Editing a minibinder against an arrestin-like protein from Thermogutta

A tyrosine sits in a surface loop of the arrestin-like N-terminal domain-containing protein from Thermogutta sp., just ahead of a hydrophobic run of leucine, isoleucine and leucine. This loop, a second charged loop and the neighbouring strands formed the site for a 94-residue helical minibinder. All structures and binding outcomes described here came from computed models of the complex, and none was measured.

Target sequence: MEPTILVRLDSPRTTFQPGETLSGEFRLEGATREQLRAVELSVLWYTDGKGDQDLHVRHFERWAPETGDVIIPGRAFRFSTVLPKSPLSYDGLILRIRWCLRLRVFLKEGGEVHEEIPFRLGRTAPARVKLA

Starting binder: SESESESEIDEKKLQMLKNELKDLIKNQGSDPGFVKAVKKIIAVVEKALKKKKDVSAKKVVKELEKLVEELESEGGWYKDALKSLLKIFKKILQ

In the starting model, binder helix 1 lay along the target loop carrying Tyr90, Leu93, Ile94 and Leu95. Binder helix 4 ran from target Trp45 and His56 towards target Lys50, Asp52 and Asp54. Each round edited the current lead, meaning the best design so far, and was compared with it.

Round 1 tried Q28K+D31L and gave a large predicted loss. Binder Gln28 had hydrogen-bonded to the backbone of target Leu88, and binder Asp31 to target Ser86. Neither replacement kept its bond, and binder Trp77 also lost its bond to Ser86. Stripping this polar patch probably mattered, though the two edits could not be separated.

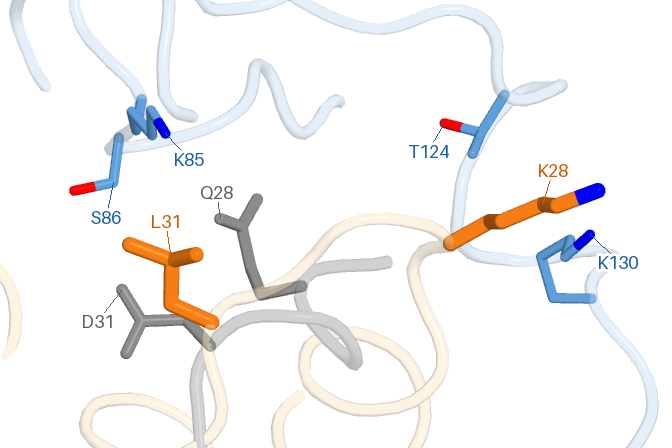
Q28K+D31L near target Ser86 and Thr124, with the old binder laid onto the new pose; old side chains are gray, new ones orange and target residues blue. Only one of the repeated predictions is pictured each time, with dashes for its possible hydrogen bonds; the text goes by what most predictions agree on, which may be fewer bonds.

With I88V in round 2, predicted binding was essentially unchanged. The shorter side chain on helix 4 rested against target Leu95 instead of Gly49, apparently an even trade. The starting design remained the current lead.

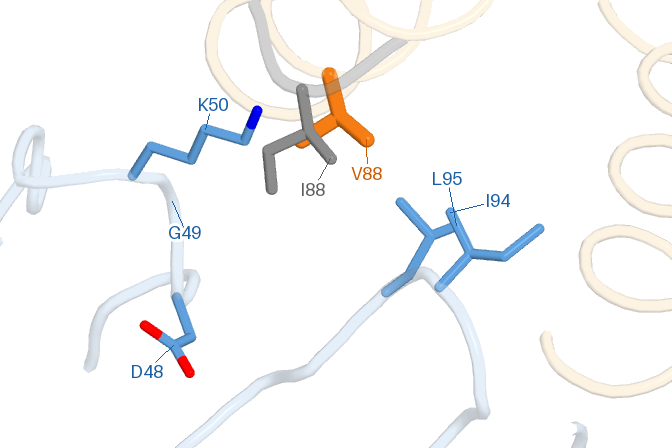
I88V beside target Gly49, Ile94 and Leu95.

Round 3, Q28D+A81W, left computed binding about level. Binder Asp28 kept the bond to the target Leu88 backbone and added one to Ser86, while binder Trp81 reached beyond target Trp45 to Leu95 and Ile97. Losses elsewhere, including binder Leu85 against target Leu95, may have offset these additions. Neither edit was kept.

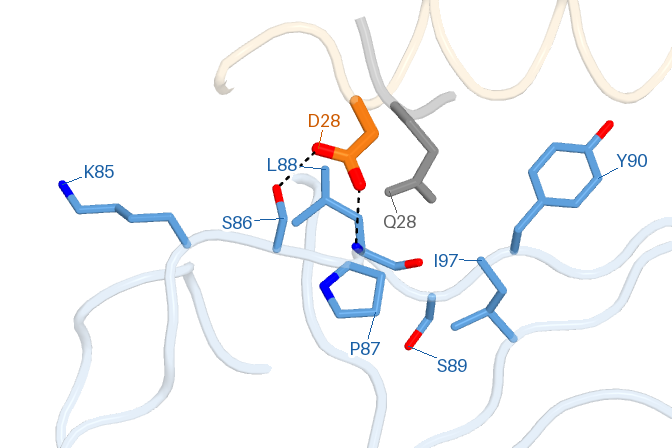
Q28D beside target Ser86, Pro87 and Leu88.

In round 4, N27W was predicted to diminish binding. Binder Asn27, on helix 1, had touched target Tyr90 and hydrogen-bonded to the Ser89 backbone. Tryptophan kept the Tyr90 contact and reached target Ala125 but gave up the bond. Its large ring may have been an awkward fit against the loop.

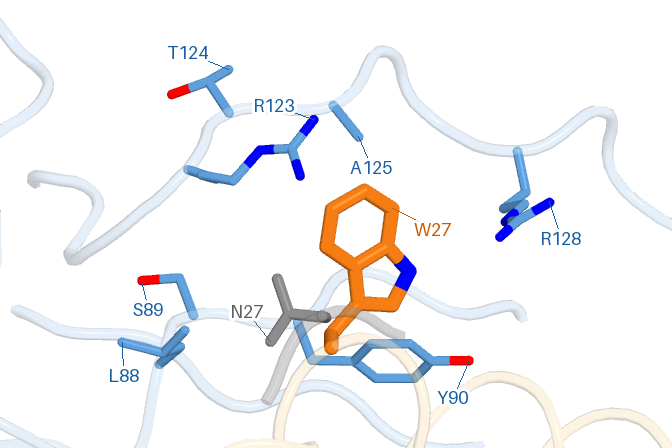
N27W near target Ser89, Tyr90 and Ala125.

Round 5 made E4P+E72T, with no appreciable change in predicted binding. These binder positions, in a loop and on helix 3, had no steady contact with the target before or after, and the edits were dropped.

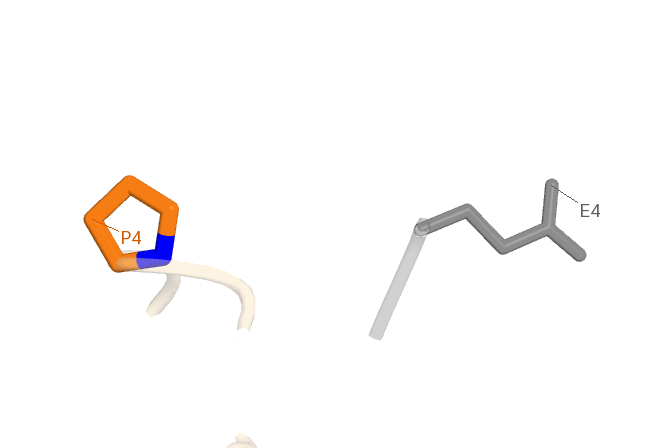
E4P, with the old binder laid onto the new pose and no target residue close enough to draw.

Round 6 introduced E20R+D80Q, and computed binding went down sharply. Binder Glu20, on helix 1, had hydrogen-bonded to target Tyr90 and the backbone of Leu93 and Ile94. Arginine merely lay against the latter two. A carboxylate can accept bonds from backbone NH groups and an arginine side chain cannot, which may explain the loss. However, binder Gln80 also lacked the bond that Asp80 had made to target His56.

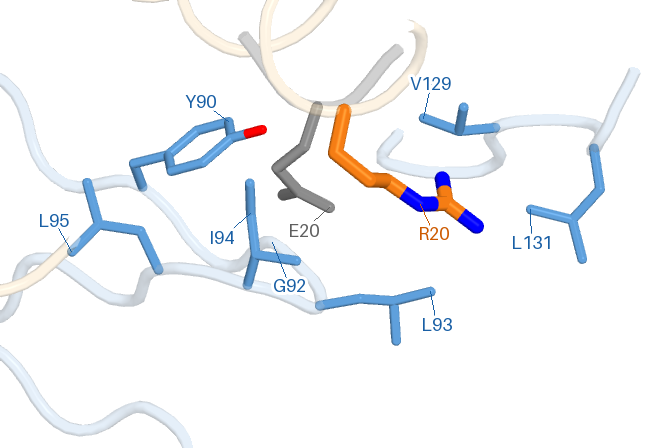
E20R beside target Tyr90, Leu93 and Ile94.

The pair Q28M+I88L in round 7 made the modelled interaction weaker. Binder Met28 touched target Pro87 but lost the bond to the Leu88 backbone, while the new leucine on helix 4 met target Leu95 instead of Gly49. Binder Asn27 also lost its bond to target Ser89. Looser polar attachment to the loop was a plausible cause, but neither edit was tested alone.

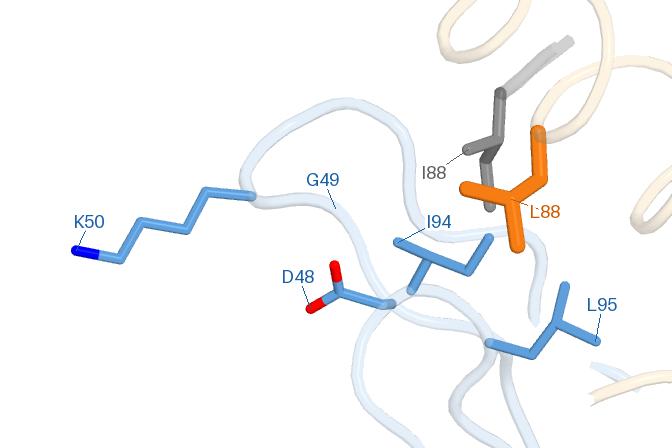
I88L near target Gly49, Ile94 and Leu95.

Round 8 combined E20M+S84G, and predicted binding stayed about the same. Binder Met20 exchanged the glutamate's hydrogen bonds for packing against target Ile94 and Leu95. On helix 4, Gly84 gave up the serine's bonds to target Thr47 and Asp54. Hydrophobic contact may have compensated, though the contacts did not fully explain such tolerance. The current lead stood.

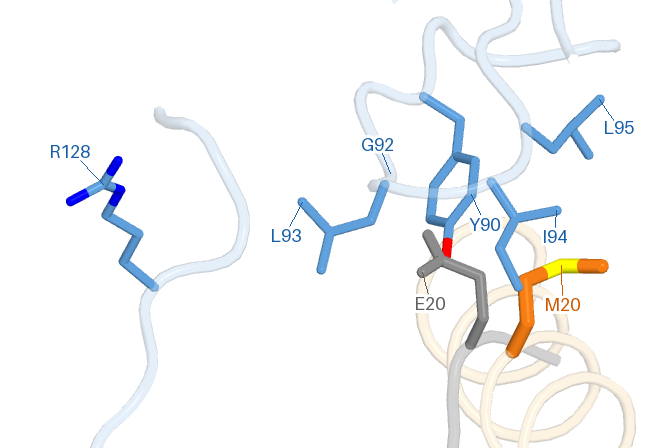
E20M beside target Tyr90, Ile94 and Leu95.

Round 9, N27V, produced a predicted gain. Valine stayed against target Tyr90 without the bond to the Ser89 backbone, and binder Leu85 picked up target Ile94. That bond was evidently dispensable, and a compact, nonpolar side chain seemed to suit the tyrosine ring. This design became the current lead.

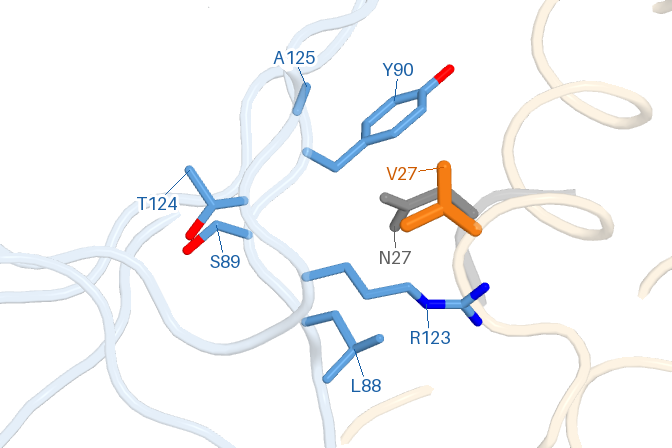
N27V beside target Ser89 and Tyr90.

In round 10, V27Y greatly reduced predicted binding. The new ring still touched target Tyr90, but contacts shifted elsewhere. Some appeared along helix 4, while binder Glu20 lost its packing with target Tyr90, binder Trp77 left target Trp45, and binder Asp80 lost its bond to target His56. Together with round 4, this suggested that aromatic bulk at position 27 disturbed the fit.

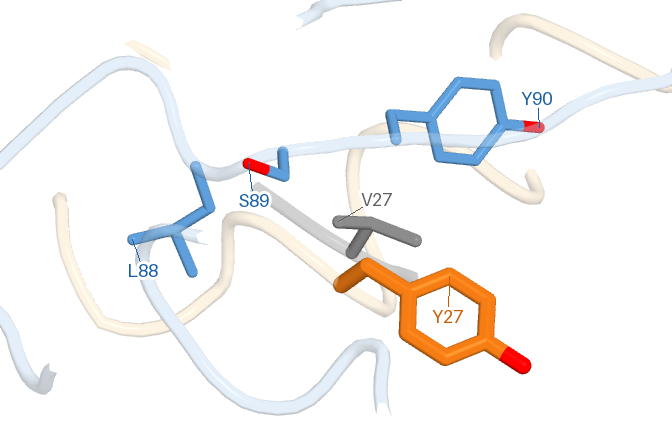
V27Y near target Leu88, Ser89 and Tyr90.

Round 11 tried A37S+I88N, and the modelled interaction got stronger. In the current lead, binder Ile88 had touched target Gly49, Lys50, Ile94 and Leu95. Asparagine touched less but hydrogen-bonded to the Ile94 backbone, which an aliphatic side chain cannot do. Binder position 37, on helix 2, made no steady target contact, so I88N was the likelier contributor, although it was not isolated. Both edits were carried forward, despite losses that included the salt bridge from binder Lys91 to target Asp52.

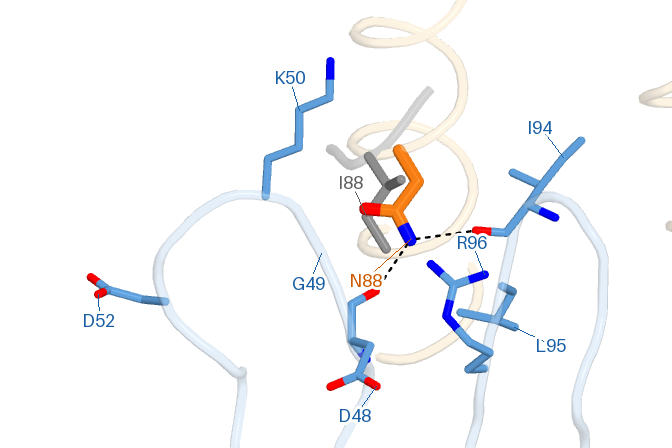
I88N among target Asp48, Lys50, Ile94 and Leu95.

Round 12, D31E+S84N, brought a large predicted loss. Binder Glu31 gained a hydrogen bond to target Ser86, but binder Asn84 lost the serine's bonds to target Thr47 and Asp54 and lay against Thr47 and Leu95. Since glycine had been tolerated in round 8, crowding seemed a better explanation than the missing bonds alone. The edit at position 31 could also have been responsible.

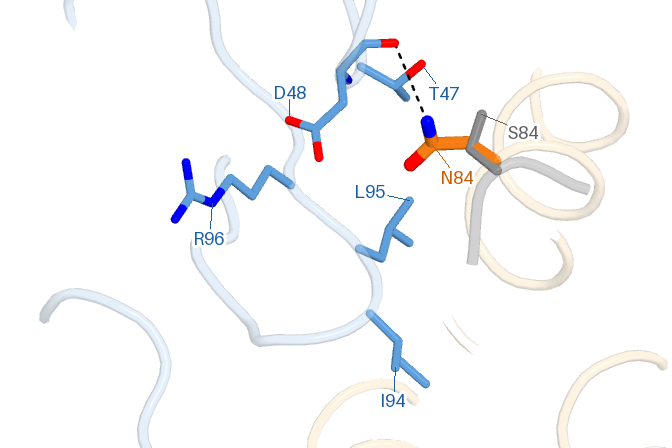
S84N near target Thr47 and Leu95, with the old binder laid onto the new pose.

After D23H in round 13, computed binding held roughly steady. Histidine on helix 1 both touched and hydrogen-bonded to target Tyr90, as aspartate had, so it seemed to fill the same role. It was not adopted.

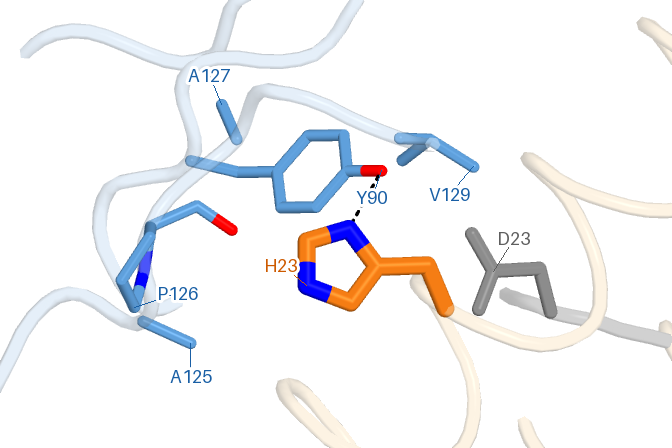
D23H near target Tyr90 and Ala125.

Round 14 tested E20K, which was predicted to diminish binding severely. Binder Glu20 had been bonded to the backbone of target Leu93, Ile94 and Leu95, whereas lysine retained only a contact with Ile94. This single edit supported the reading of round 6: the loop appeared to accommodate an acceptor or a neutral methionine, but not a positive charge.

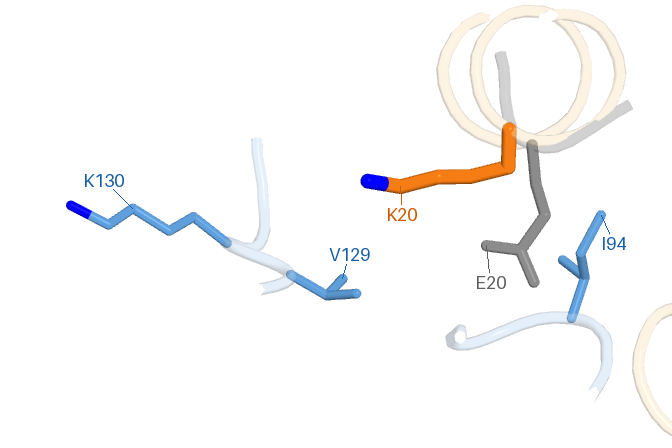
E20K near target Ile94, Val129 and Lys130, with the old binder laid onto the new pose.

In round 15, D23I made little difference to predicted binding and was set aside. Isoleucine stayed against target Tyr90 without a hydrogen bond, while binder Glu20 regained one to that residue. Position 23 apparently did not need to supply the bond itself.

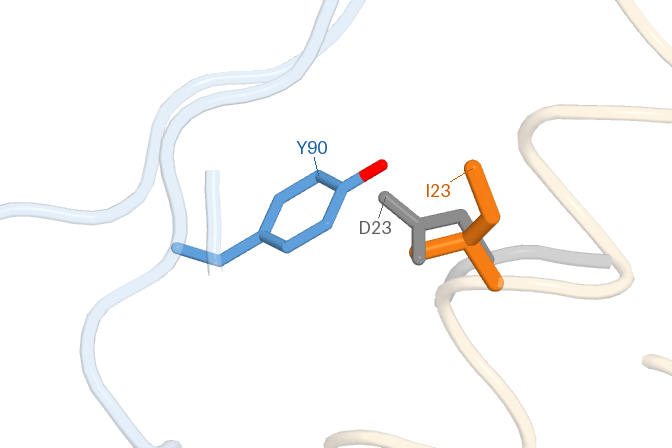
D23I beside target Tyr90.

With L17E+D23E in round 16, the modelled interaction became much weaker. Binder Glu17 put a charge against hydrophobic target Ile94, where leucine had been, and binder Glu23 left target Tyr90 for Arg128. Binder Met16 and Ile92 also lost touch with Ile94. Either disrupting the nonpolar cover around Ile94 or leaving Tyr90 could have been costly.

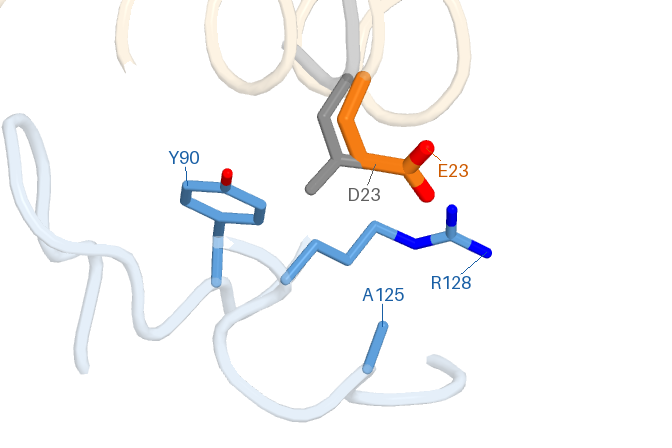
D23E near target Tyr90 and Arg128, with the old binder laid onto the new pose.

Round 17 made E20Y+F89P, and computed binding fell steeply. The variant could not be placed reliably on the target, so its contacts were unknown. Tyrosine removed the carboxylate that had held the target loop, and proline replaced a binder phenylalanine that had touched target Ile94. Lacking a backbone NH, proline may also have distorted helix 4.

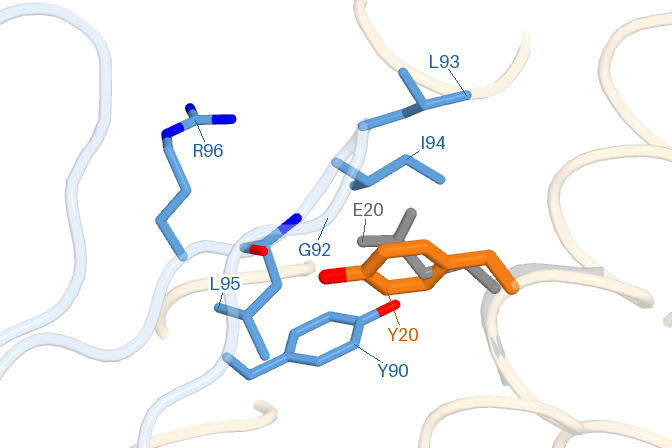
E20Y near target Tyr90, Leu93 and Ile94, with the variant laid onto the earlier design's pose.

In round 18, A81V+K87R was predicted to boost binding. Binder Val81 kept the contact with target Trp45 and extended to Ile97. Binder Lys87 had only grazed target Asp52 and Asp54, whereas arginine formed salt bridges with both, as its broad guanidinium group allows. Either helix 4 edit could have contributed, and both were kept.

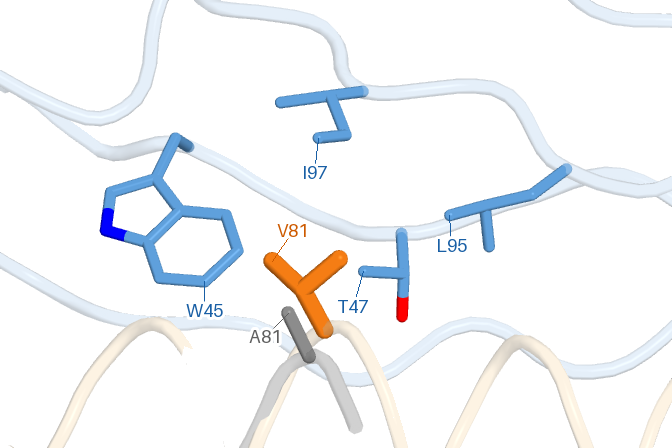
A81V beside target Trp45 and Ile97.

The best design overall carried N27V+A37S+A81V+K87R+I88N. Its interface was modelled with confidence, and its predicted binding was greatly improved over the start.

Final binder: SESESESEIDEKKLQMLKNELKDLIKVQGSDPGFVKSVKKIIAVVEKALKKKKDVSAKKVVKELEKLVEELESEGGWYKDVLKSLLRNFKKILQ

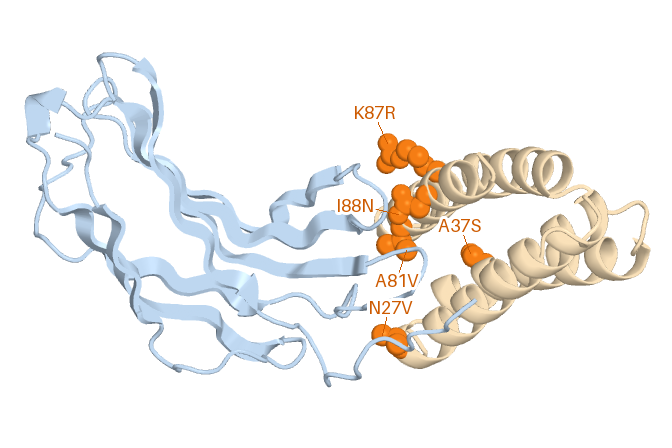
The whole final complex, with the target pale blue, the binder pale orange and side chains that differ from the start as orange spheres.

On binder helix 1, the predictions favored glutamate at position 20, hydrogen-bonded to the target backbone from Leu93 to Leu95, and a compact valine at 27 against target Tyr90. Binder position 28 seemed best served by a side chain that bonded to the target Leu88 backbone, while position 23 accepted aspartate, histidine or isoleucine, all of which stayed against target Tyr90. Nonpolar binder residues at 16, 17, 85, 89 and 92 surrounded target Ile94 from both helices.

On binder helix 4, where the evidence came mostly from paired edits, the predictions favored a modest hydrophobic side chain at 81 for target Trp45 and Ile97, a small residue at 84, arginine at 87 for target Asp52 and Asp54, and asparagine at 88 for the backbone of target Asp48 and Ile94. The clearest things to avoid in the binder were a positive charge at 20 and a large aromatic ring at 27. Less certainly, the models also argued against a charge at 17, replacing Asp31, and proline within helix 4.